Target: STAS/SEC14 domain-containing protein from Hymenobacter, MRLHLIRKTDCVSIYYDSLNEWLFLDWEGELTLLDVQTACLEVARCFLPRPYARVLNSNEQVTGVSWSVAAWLARDFLPHLTVAGITHIAWVYSSSVRARHVVQTVLNWLPGPALTSFDDLDAAVTWLQHIRPEGPAQASLRLPATQAKLDKVFQDMCQKVKAQVPTH
Binder, starting sequence (the first template): MEELKKLSKGDRIYVLVLLELGKNYAEFWRDKGRGKISEQELRDSIQEIKDNIDEDTDDEDVKKEQFDYLDEVLGAVV

Folding the sequences together gives this model.
Amino acid sequence: MRLHLIRKTDCVSIYYDSLNEWLFLDWEGELTLLDVQTACLEVARCFLPRPYARVLNSNEQVTGVSWSVAAWLARDFLPHLTVAGITHIAWVYSSSVRARHVVQTVLNWLPGPALTSFDDLDAAVTWLQHIRPEGPAQASLRLPATQAKLDKVFQDMCQKVKAQVPTH
Amino acid sequence: MEELKKLSKGDRIYVLVLLELGKNYAEFWRDKGRGKISEQELRDSIQEIKDNIDEDTDDEDVKKEQFDYLDEVLGAVV
């Protein structure tokens, strides 16, 4: 992998892998609802200017996940993955027992992209390397209607997350 | 679950996922987790799930139905 840091939040580092031409999401720590919502906005922001068909999503450094995170992902985030252009996800489990079960539950609600889960990063990388969708360098532009839908989904998500942030 | 039909589609998905989390974790605790996760920790986790349902809906019939389900789930594994 040849990683270039694009964005970083308290709980995720978002890299572009220029060798493999995919996004790598490296999550860490105790995942709470607000932190995940904030991080997911930054992930979604990466898709606004261009699609990425393959995503490497690692929970290896995750130590815990709140119960509400899975429910929010299933309701508000995961239904939009195909609009962003995602076709394949390699998901690397945390060693945390609860975080693993949260992911397993979320997979029952995932609406349709090919997802395979793994116990180690090297296996996930190998699997993604055998997937040959059009890369970002070969990508066609999104249709204007698809871009407008993505833009609306992103703005709606921003508004919902801002409404959940406590004010003093 | 008949009372869930009173909720919007989005709220129904949220509650259903929380219930599935509760069931999945309780069954794991019964089968593999008893020596590593205390019964009290399981009970606390089920209570956290109930609290999330309570925060998301004001419909008392929905809450009663879903809390009764989680109590049955807990009772089946402890």
């Amino acid at each position: 992998m040849r990683l270039h840091l694009i964005r970083k939040t308290d709980c995720v580092s978002i890299y572009y892998d220029s060798l493999n031409e995919w996004l790598f999401l490296d999550w860490e720590g105790e995942l709470t609802l607000l932190d995940v919502q904030t991080a997911c906005l930054e992930v979604a922001r990466c898709f606004l200017p261009r699609p990425y068909a393959r995503v490497l999503n690692s929970n290896e450094q995750v130590t815990g996940v709140s119960w509400s995170v899975a429910a929010w992902l299933a309701r508000d985030f995961l239904p939009h993955l195909t609009v962003a252009g995602i076709t394949h996800i390699a998901w690397v489990y945390s060693s945390s027992v609860r975080a693993r079960h949260v992911v397993q539950t979320v997979l029952n609600w995932l609406p349709g992209p090919a997802l395979t889960s793994f116990d180690d990063l090297d296996a996930a990388v190998t699997w993604l390397q055998h997937i040959r969708p059009e890369g970002p360098a070969q990508a066609s532009l999104r249709l204007p209607a698809t871009q407008a839908k993505l833009d609306k989904v992103f703005q709606d998500m921003c508004q919902k997350v801002k409404a959940q942030v406590p004010t003093h | 679950m008949e009372e869930l039909k009173k909720l919007s589609k989005g709220d129904r998905i949220y509650v259903l996922v929380l219930l599935e989390l509760g069931k999945n974790y309780a069954e794991f605790w019964r089968d593999k987790g008893r020596g590593k996760i205390s019964e009290q920790e399981l009970r606390d986790s089920i209570q956290e799930i109930k609290d999330n349902i309570d925060e998301d809906t004001d419909d008392e019939d929905v809450k009663k139905e879903q809390f009764d389900y989680l109590d049955e789930v807990l009772g089946a594994v402890v």
The structures and effects described here are computed, not measured; they are likely, but no experiment has verified them.

Candidate 1: N24I and Y25Q

Two neighbors on the binder's helix 2 are replaced together. In the template, N24 hydrogen-bonds to the target's H101 and T105, while Y25 lies against the target's W67 and R98. The pair is predicted to be strongly damaging, and the template stays. The model can no longer place either new side chain reliably. A likely factor is that glutamine lacks the aromatic ring Y25 offers to W67, though the two replacements are not separated here.

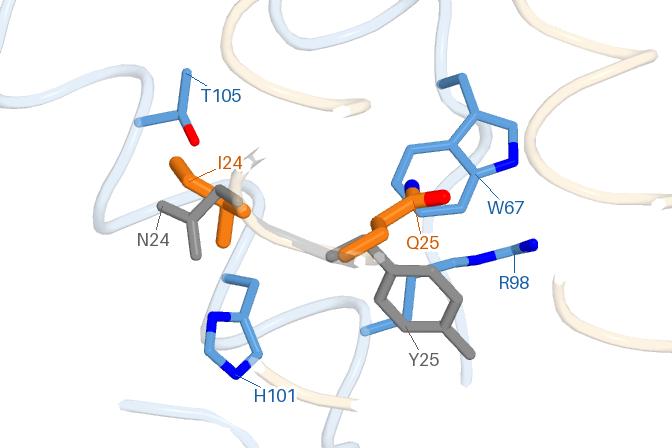
Close-up of N24I and Y25Q laid onto the template's pose, with the old side chains gray, the new ones orange and the target's W67, R98, H101 and T105 blue. Each close-up shows one of several predicted models, with close polar atoms joined by dashes; a bond that most other predictions lack is treated as absent in the text.

Candidate 2: F28Y, I49M and D61E

F28, toward the end of helix 2, contacts the target's V97 and H101. I49, on helix 3, sits against the target's W67, and D61, on helix 4, has no lasting contact with the target. With all three replaced, computed binding goes down sharply, so the template is kept. No dependable placement emerges for the new residues. All three replacements are conservative, and the contacts do not explain so large a drop.

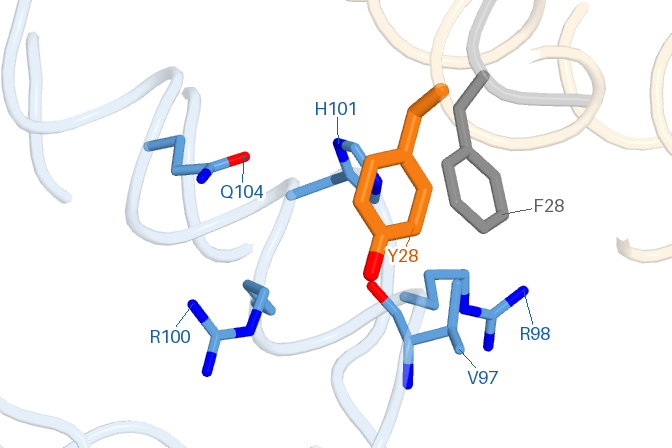
Close-up of F28Y laid onto the template's pose, with the target's V97, R98, H101 and Q104 among the residues drawn.

Candidate 3: Y25R

Here Y25 is replaced alone, exchanging an aromatic ring that touches the target's W67 and R98 for a long, positively charged chain. The candidate comes out far behind in the prediction, and Y25 remains in the template. R25 has no trustworthy position in the model. The probable reason is charge: a second arginine beside the target's R98 should be repelled, and the ring facing W67 is gone as well.

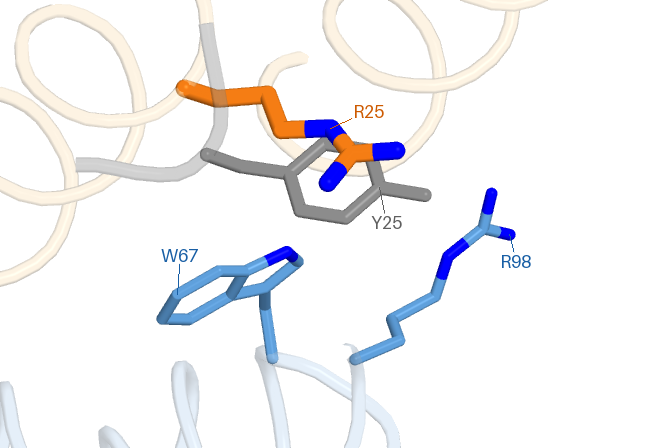
Close-up of Y25R, with the target's W67 and R98.

Candidate 4: N24Y and N52T

N24 again starts from its hydrogen bonds to the target's H101 and T105. N52, on helix 3, only grazes the target's W67 and S68. Together, the replacements are predicted to be advantageous, and both enter the template. Y24 now rests on T105 and hydrogen-bonds to N108, while T52 settles against S68. Nearby, E20 loses its contact with T105 and Y25 its contact with R98. The firmer contact at S68 may contribute, but the pair alone cannot show which replacement helps.

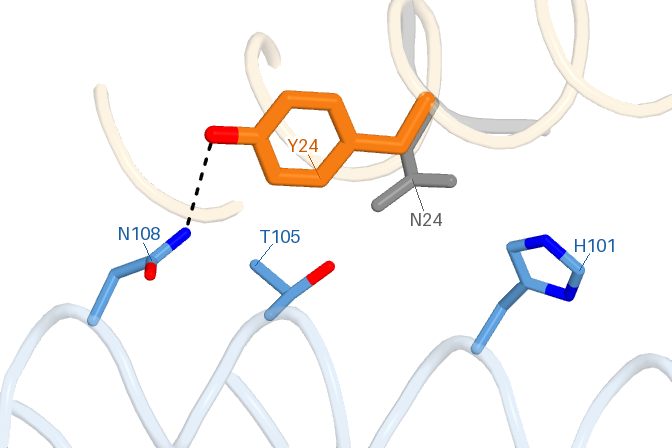
Close-up of N24Y, with the target's H101, T105 and N108.

Candidate 5: Y24N

This replacement restores the original asparagine at position 24 and leaves T52 in place. Y24 had been touching the target's T105 and hydrogen-bonding to N108. The candidate is expected to be a stronger binder than the template and takes its place, which now differs from the starting sequence only by N52T. N24 itself makes just light contact with H101 and T105. E20, one helical turn earlier, regains T105 and a hydrogen bond to N108, though it gives up packing against W109. The smaller side chain probably leaves E20 more room.

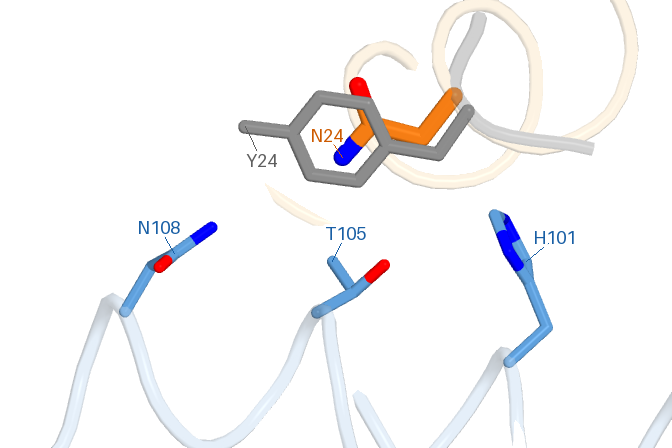
Close-up of Y24N, with the target's H101, T105 and N108.

Candidate 6: G10F, Y14W and E48F

G10, near the start of helix 2, lightly brushes the target's R75. Y14, one turn on, packs among A71, W72 and R75. E48, on helix 3, hydrogen-bonds to W67 and forms a salt bridge with R98. Replacing all three is expected to hurt binding badly, and none is carried forward. The model gives no settled arrangement for the new side chains. Phenylalanine cannot supply the negative charge that E48 holds out to R98, a plausible part of the loss.

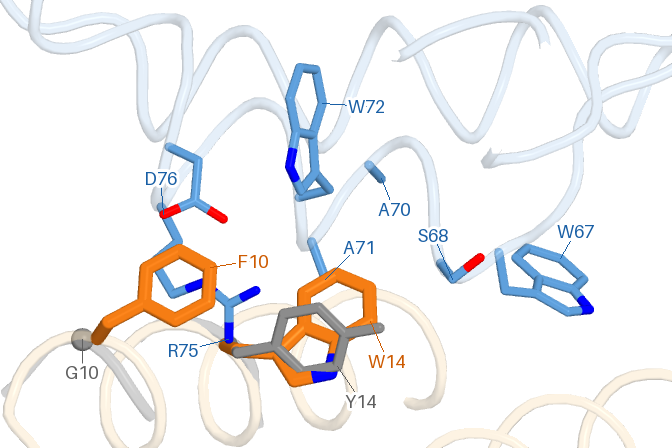
Close-up of G10F and Y14W laid onto the template's pose, with the target's A71, W72, R75 and D76 among the residues drawn.

Candidate 7: D56L

D56 lies near the end of helix 3, and in this template it has no steady contact with the target. Leucine removes its charge and adds a greasy side chain. The replacement is predicted to be tolerated, with computed binding essentially unchanged, and the template keeps D56. L56 only skims the target's R75. With little contact before or after, a neutral result is unsurprising.

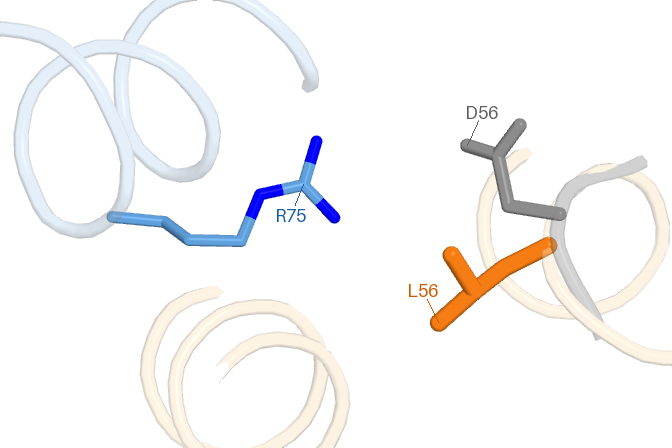
Close-up of D56L, with the target's R75.

Candidate 8: G22A, F28Y and T52D

G22, on helix 2, does not touch the target. F28 contacts V97, and T52 leans on S68. The three replacements together come out ahead in the prediction, and all become part of the template. A22 still faces away from the target, Y28 reaches both V97 and H101, and the D52 side chain hydrogen-bonds to the backbone of S68 while staying packed against it. L21 also gains H101, and E48 gains packing on W67. Added polar contact at S68 may help, but the three effects are not separated.

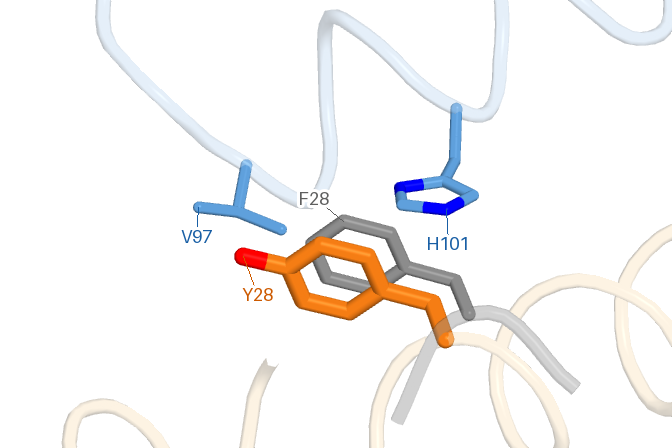
Close-up of F28Y, with the target's V97 and H101.

Candidate 9: I13N, Y14L and S45P

I13 and Y14 are adjacent on helix 2: the first packs against the target's A74, R75 and W109, the second against A71, W72 and R75. S45, on helix 3, sits on W67. This trio is predicted to be severely damaging, and the template is unchanged. None of the new residues finds a reliable place. Asparagine is a poor substitute for isoleucine against greasy surface, which may account for some of the loss.

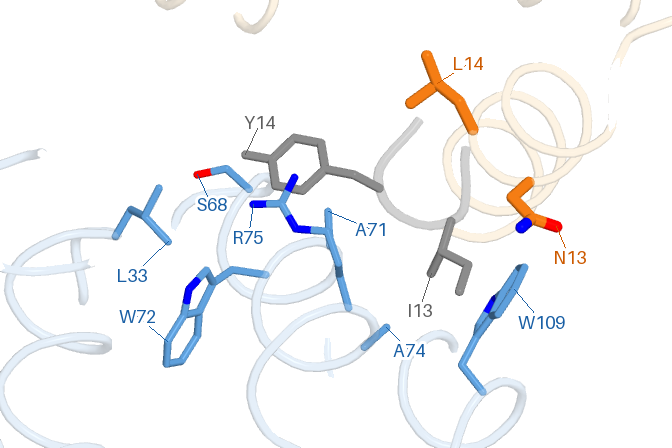
Close-up of I13N and Y14L laid onto the template's pose, with the target's A71, W72, A74, R75 and W109 among the residues drawn.

Candidate 10: Y14W and E48L

Y14 touches the target's A71, W72 and R75. E48 hydrogen-bonds to W67, packs on it and pairs with the charge of R98. With both replaced, the candidate is expected to be a weaker binder, and the template holds. W14 keeps all of the tyrosine's contacts and adds S68, whereas L48 retains only its packing on W67. The missing salt bridge to R98 is therefore the likelier cause, though Y14W is not cleared.

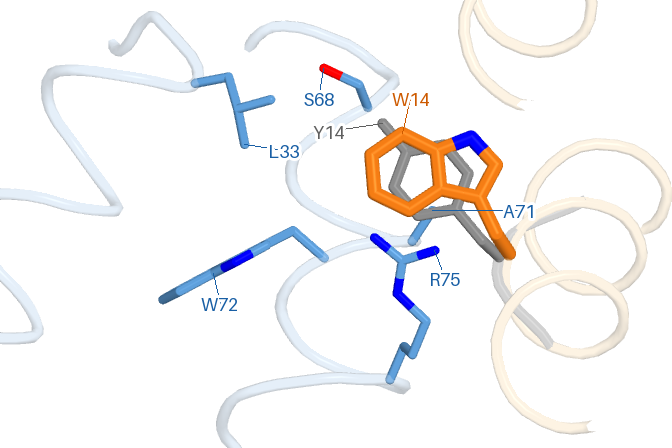
Close-up of Y14W, with the target's S68, A71, W72 and R75 among the residues drawn.

Candidate 11: Y14I, V17S and N24T

All three positions are on helix 2. Y14 contacts A71, W72 and R75; V17 fits against A70, A71 and W109; N24 makes slight contact with H101 and T105. Computed binding falls steeply for the combination, and the template stands. The new side chains cannot be positioned with confidence. Serine is smaller and more polar than valine, so it probably suits this greasy patch less well, but the shares of the three replacements remain unknown.

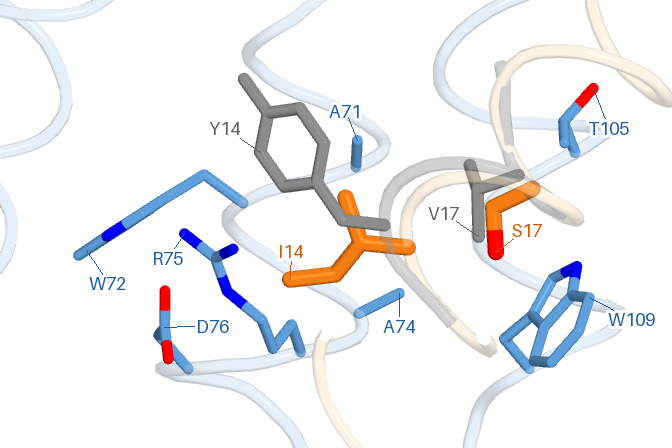
Close-up of Y14I and V17S laid onto the template's pose, with the target's A71, W72, R75 and W109 among the residues drawn.

Candidate 12: Y14H and E20D

Y14 is in contact with A71, W72 and R75. E20, farther along helix 2, packs on T105 and hydrogen-bonds to N108 and W109. The double replacement is predicted to be damaging, and neither change is kept. H14 touches only A71, and D20 loses N108 while holding T105 and W109. New hydrogen bonds from the G10 backbone to R75 and from N24 to T105 do not make up the difference, as I13 loses A74 and W109 and L18 loses W67. Both new side chains are smaller, which probably explains the reduced contact.

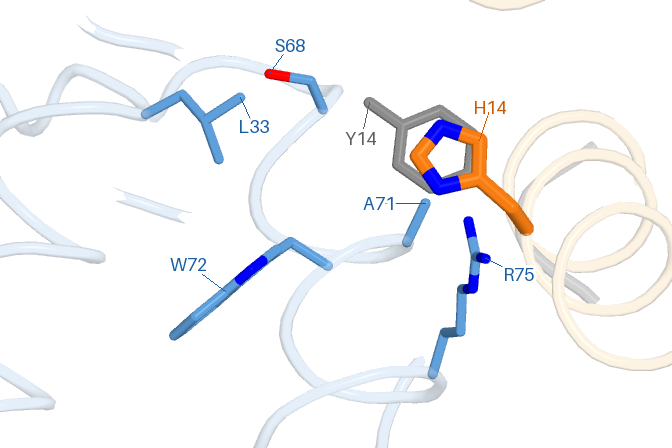
Close-up of Y14H, with the target's S68, A71, W72 and R75 among the residues drawn.

Candidate 13: L18W and N24F

L18, in the middle of helix 2, packs on the target's W67 and A71; N24 lightly touches H101 and T105. Both are exchanged for larger aromatic residues. The candidate falls far behind in the prediction, and the template is retained. W18 does gain S68, and F24 packs on T105 and N108. Elsewhere, however, I13 loses R75, Y14 loses W72 and D52 loses its hydrogen bond to the S68 backbone. The added bulk likely disturbs the neighboring contacts.

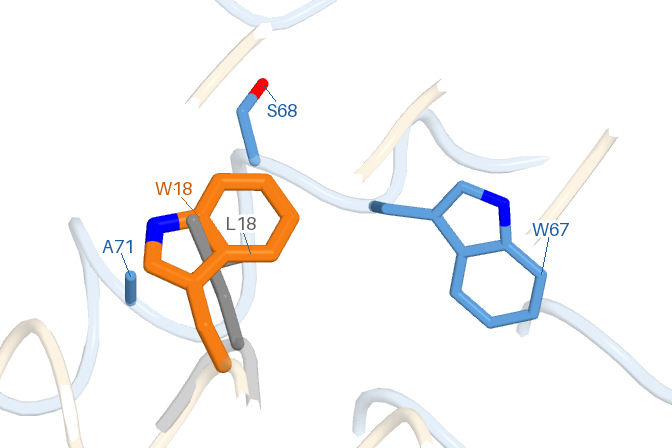
Close-up of L18W, with the target's W67, S68 and A71.

Candidate 14: I49M and D56L

I49 rests on the target's W67. D56, which in this template forms a salt bridge with R75, is replaced by leucine. The pair is predicted to be advantageous, and both replacements join the template. M49 still packs on W67, and L56 merely grazes R75. S45 gains a hydrogen bond to W67 and E48 one to the W67 backbone, while D52 loses its hydrogen bond to S68. Methionine's flexibility may help the contacts around W67 adjust. D56L alone was neutral in an earlier template, which points toward I49M without proving it.

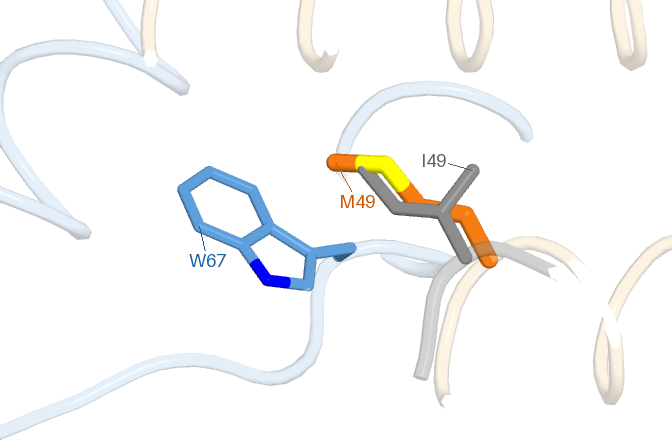
Close-up of I49M, with the target's W67.

Candidate 15: E20I, D52Y and L56T

E20 packs on T105 and hydrogen-bonds to N108 and W109. D52 packs on S68, and L56 barely meets R75. Replacing all three is expected to hurt a great deal, and the template is not altered. I20 keeps only a packing contact with W109, Y52 spreads over W67 and S68, and T56 touches nothing steadily. Isoleucine cannot form the side-chain hydrogen bonds that glutamate makes, a likely contributor.

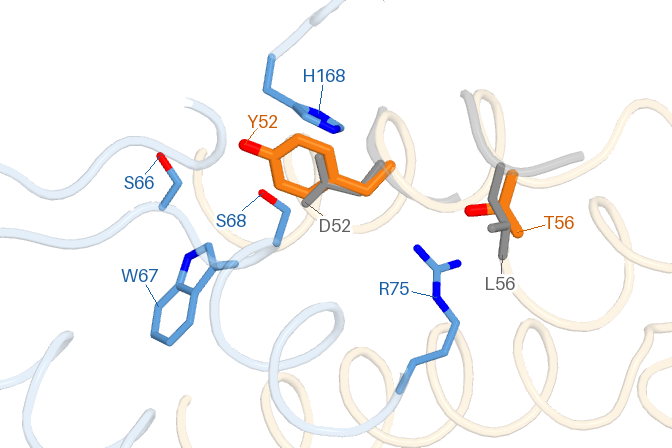
Close-up of D52Y and L56T, with the target's W67, S68 and R75 among the residues drawn.

Candidate 16: L18W and Y28F

L18 packs on W67 and A71, and Y28 on V97 and H101. The two replacements together are predicted to be highly damaging, and the template remains. F28 preserves both of the tyrosine's contacts, but W18 trades W67 for S68. D11 loses its salt bridge with R75, I13 loses A74, and Y14 shifts from W72 to D76. Tryptophan's size is again the probable source of disruption, although losing the Y28 hydroxyl could matter too.

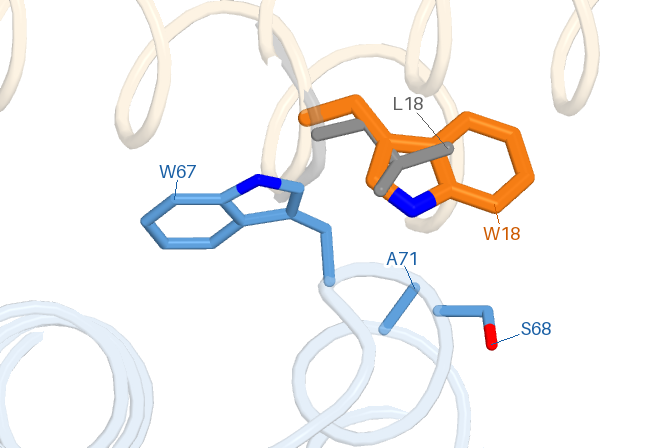
Close-up of L18W, with the target's W67, S68 and A71.

Candidate 17: D11H, L21P and E48Q

D11, early in helix 2, forms a salt bridge with R75. L21 packs on W67, H101 and T105. E48 pairs with R98 and also holds W67. Computed binding drops heavily with these three replacements, and the template keeps its original residues. The model reaches no firm placement for any of them. Proline within a helix usually disrupts it, a sufficient reason for concern even before the lost charges at D11 and E48 are considered.

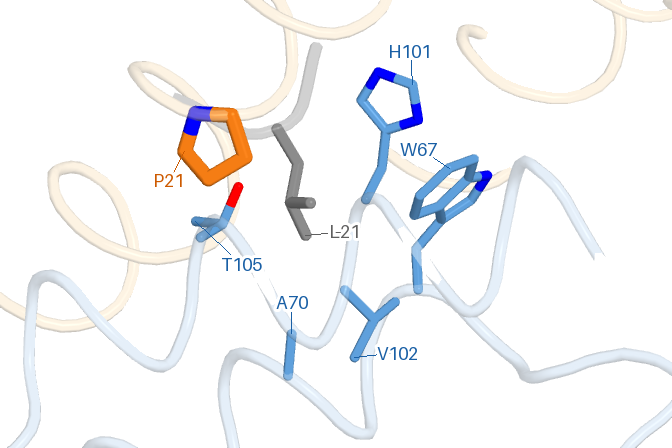
Close-up of L21P laid onto the template's pose, with the target's W67, A70, H101, V102 and T105.

Candidate 18: L21N, K32Q and M49A

L21 contacts W67, H101 and T105, and M49 packs on W67. K32, at the far end of helix 2, has no steady contact with the target. The combination comes out behind in the prediction, and the template is not replaced. N21 hydrogen-bonds to T105 but loses H101, and A49 scarcely reaches W67. S45 also loses its hydrogen bond to W67, and D52 its packing on S68. The smaller, less greasy side chains probably cover W67 and its surroundings less well.

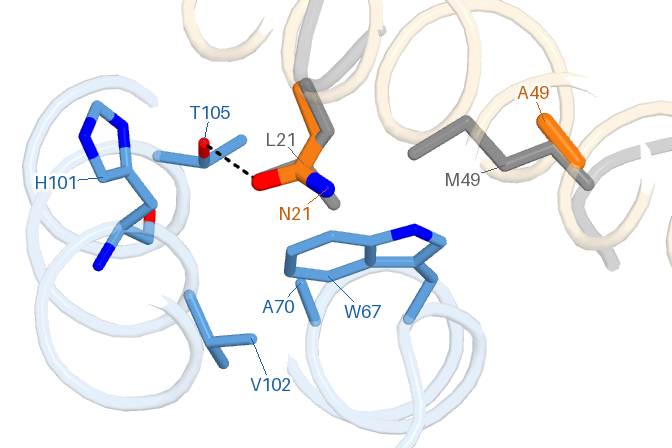
Close-up of L21N and M49A, with the target's W67, A70, H101, V102 and T105.

The final template

The best design overall is the template set by candidate 14. It differs from the start by G22A, F28Y, I49M, N52D and D56L, and is predicted to be a far stronger binder.

Final sequence: MEELKKLSKGDRIYVLVLLELAKNYAEYWRDKGRGKISEQELRDSIQEMKDDIDELTDDEDVKKEQFDYLDEVLGAVV

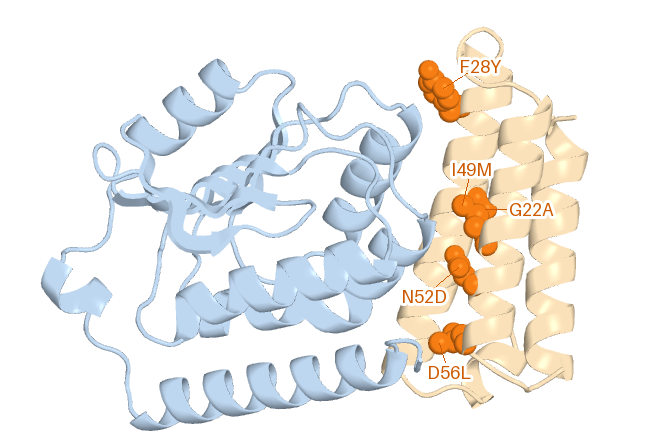
The whole final complex, with the target pale blue, the binder pale orange and the side chains that differ from the start shown as orange spheres.

What this target wants from a binder

The predictions favor a helix 2 that is greasy where it meets the target's A70, A71, A74 and W109, with I13, L16, V17 and L18 in place. L18 should stay modest in size, since both tryptophan candidates fare badly, though each carries a second change. An aromatic residue at 25 has the clearest support: arginine alone is strongly damaging. Tyrosine at 14 is also favored, as every candidate that replaces it loses, always in company. L21 looks best kept greasy, and proline there is best avoided.

Acidic residues appear to suit the target's arginines, D11 facing R75 and E48 facing R98. E20 seems to need both its length and its polar end. These three were never replaced alone. Position 56 is more forgiving.

At 24, asparagine is predicted to be better than tyrosine, and larger greasy residues appear only in losing combinations. At 52, a small polar or acidic residue beside S68 is favored; N52T helps by itself against the starting sequence. Methionine at 49 and tyrosine at 28 belong to the best design, yet both also appear in the failed second candidate, so their value may depend on their surroundings.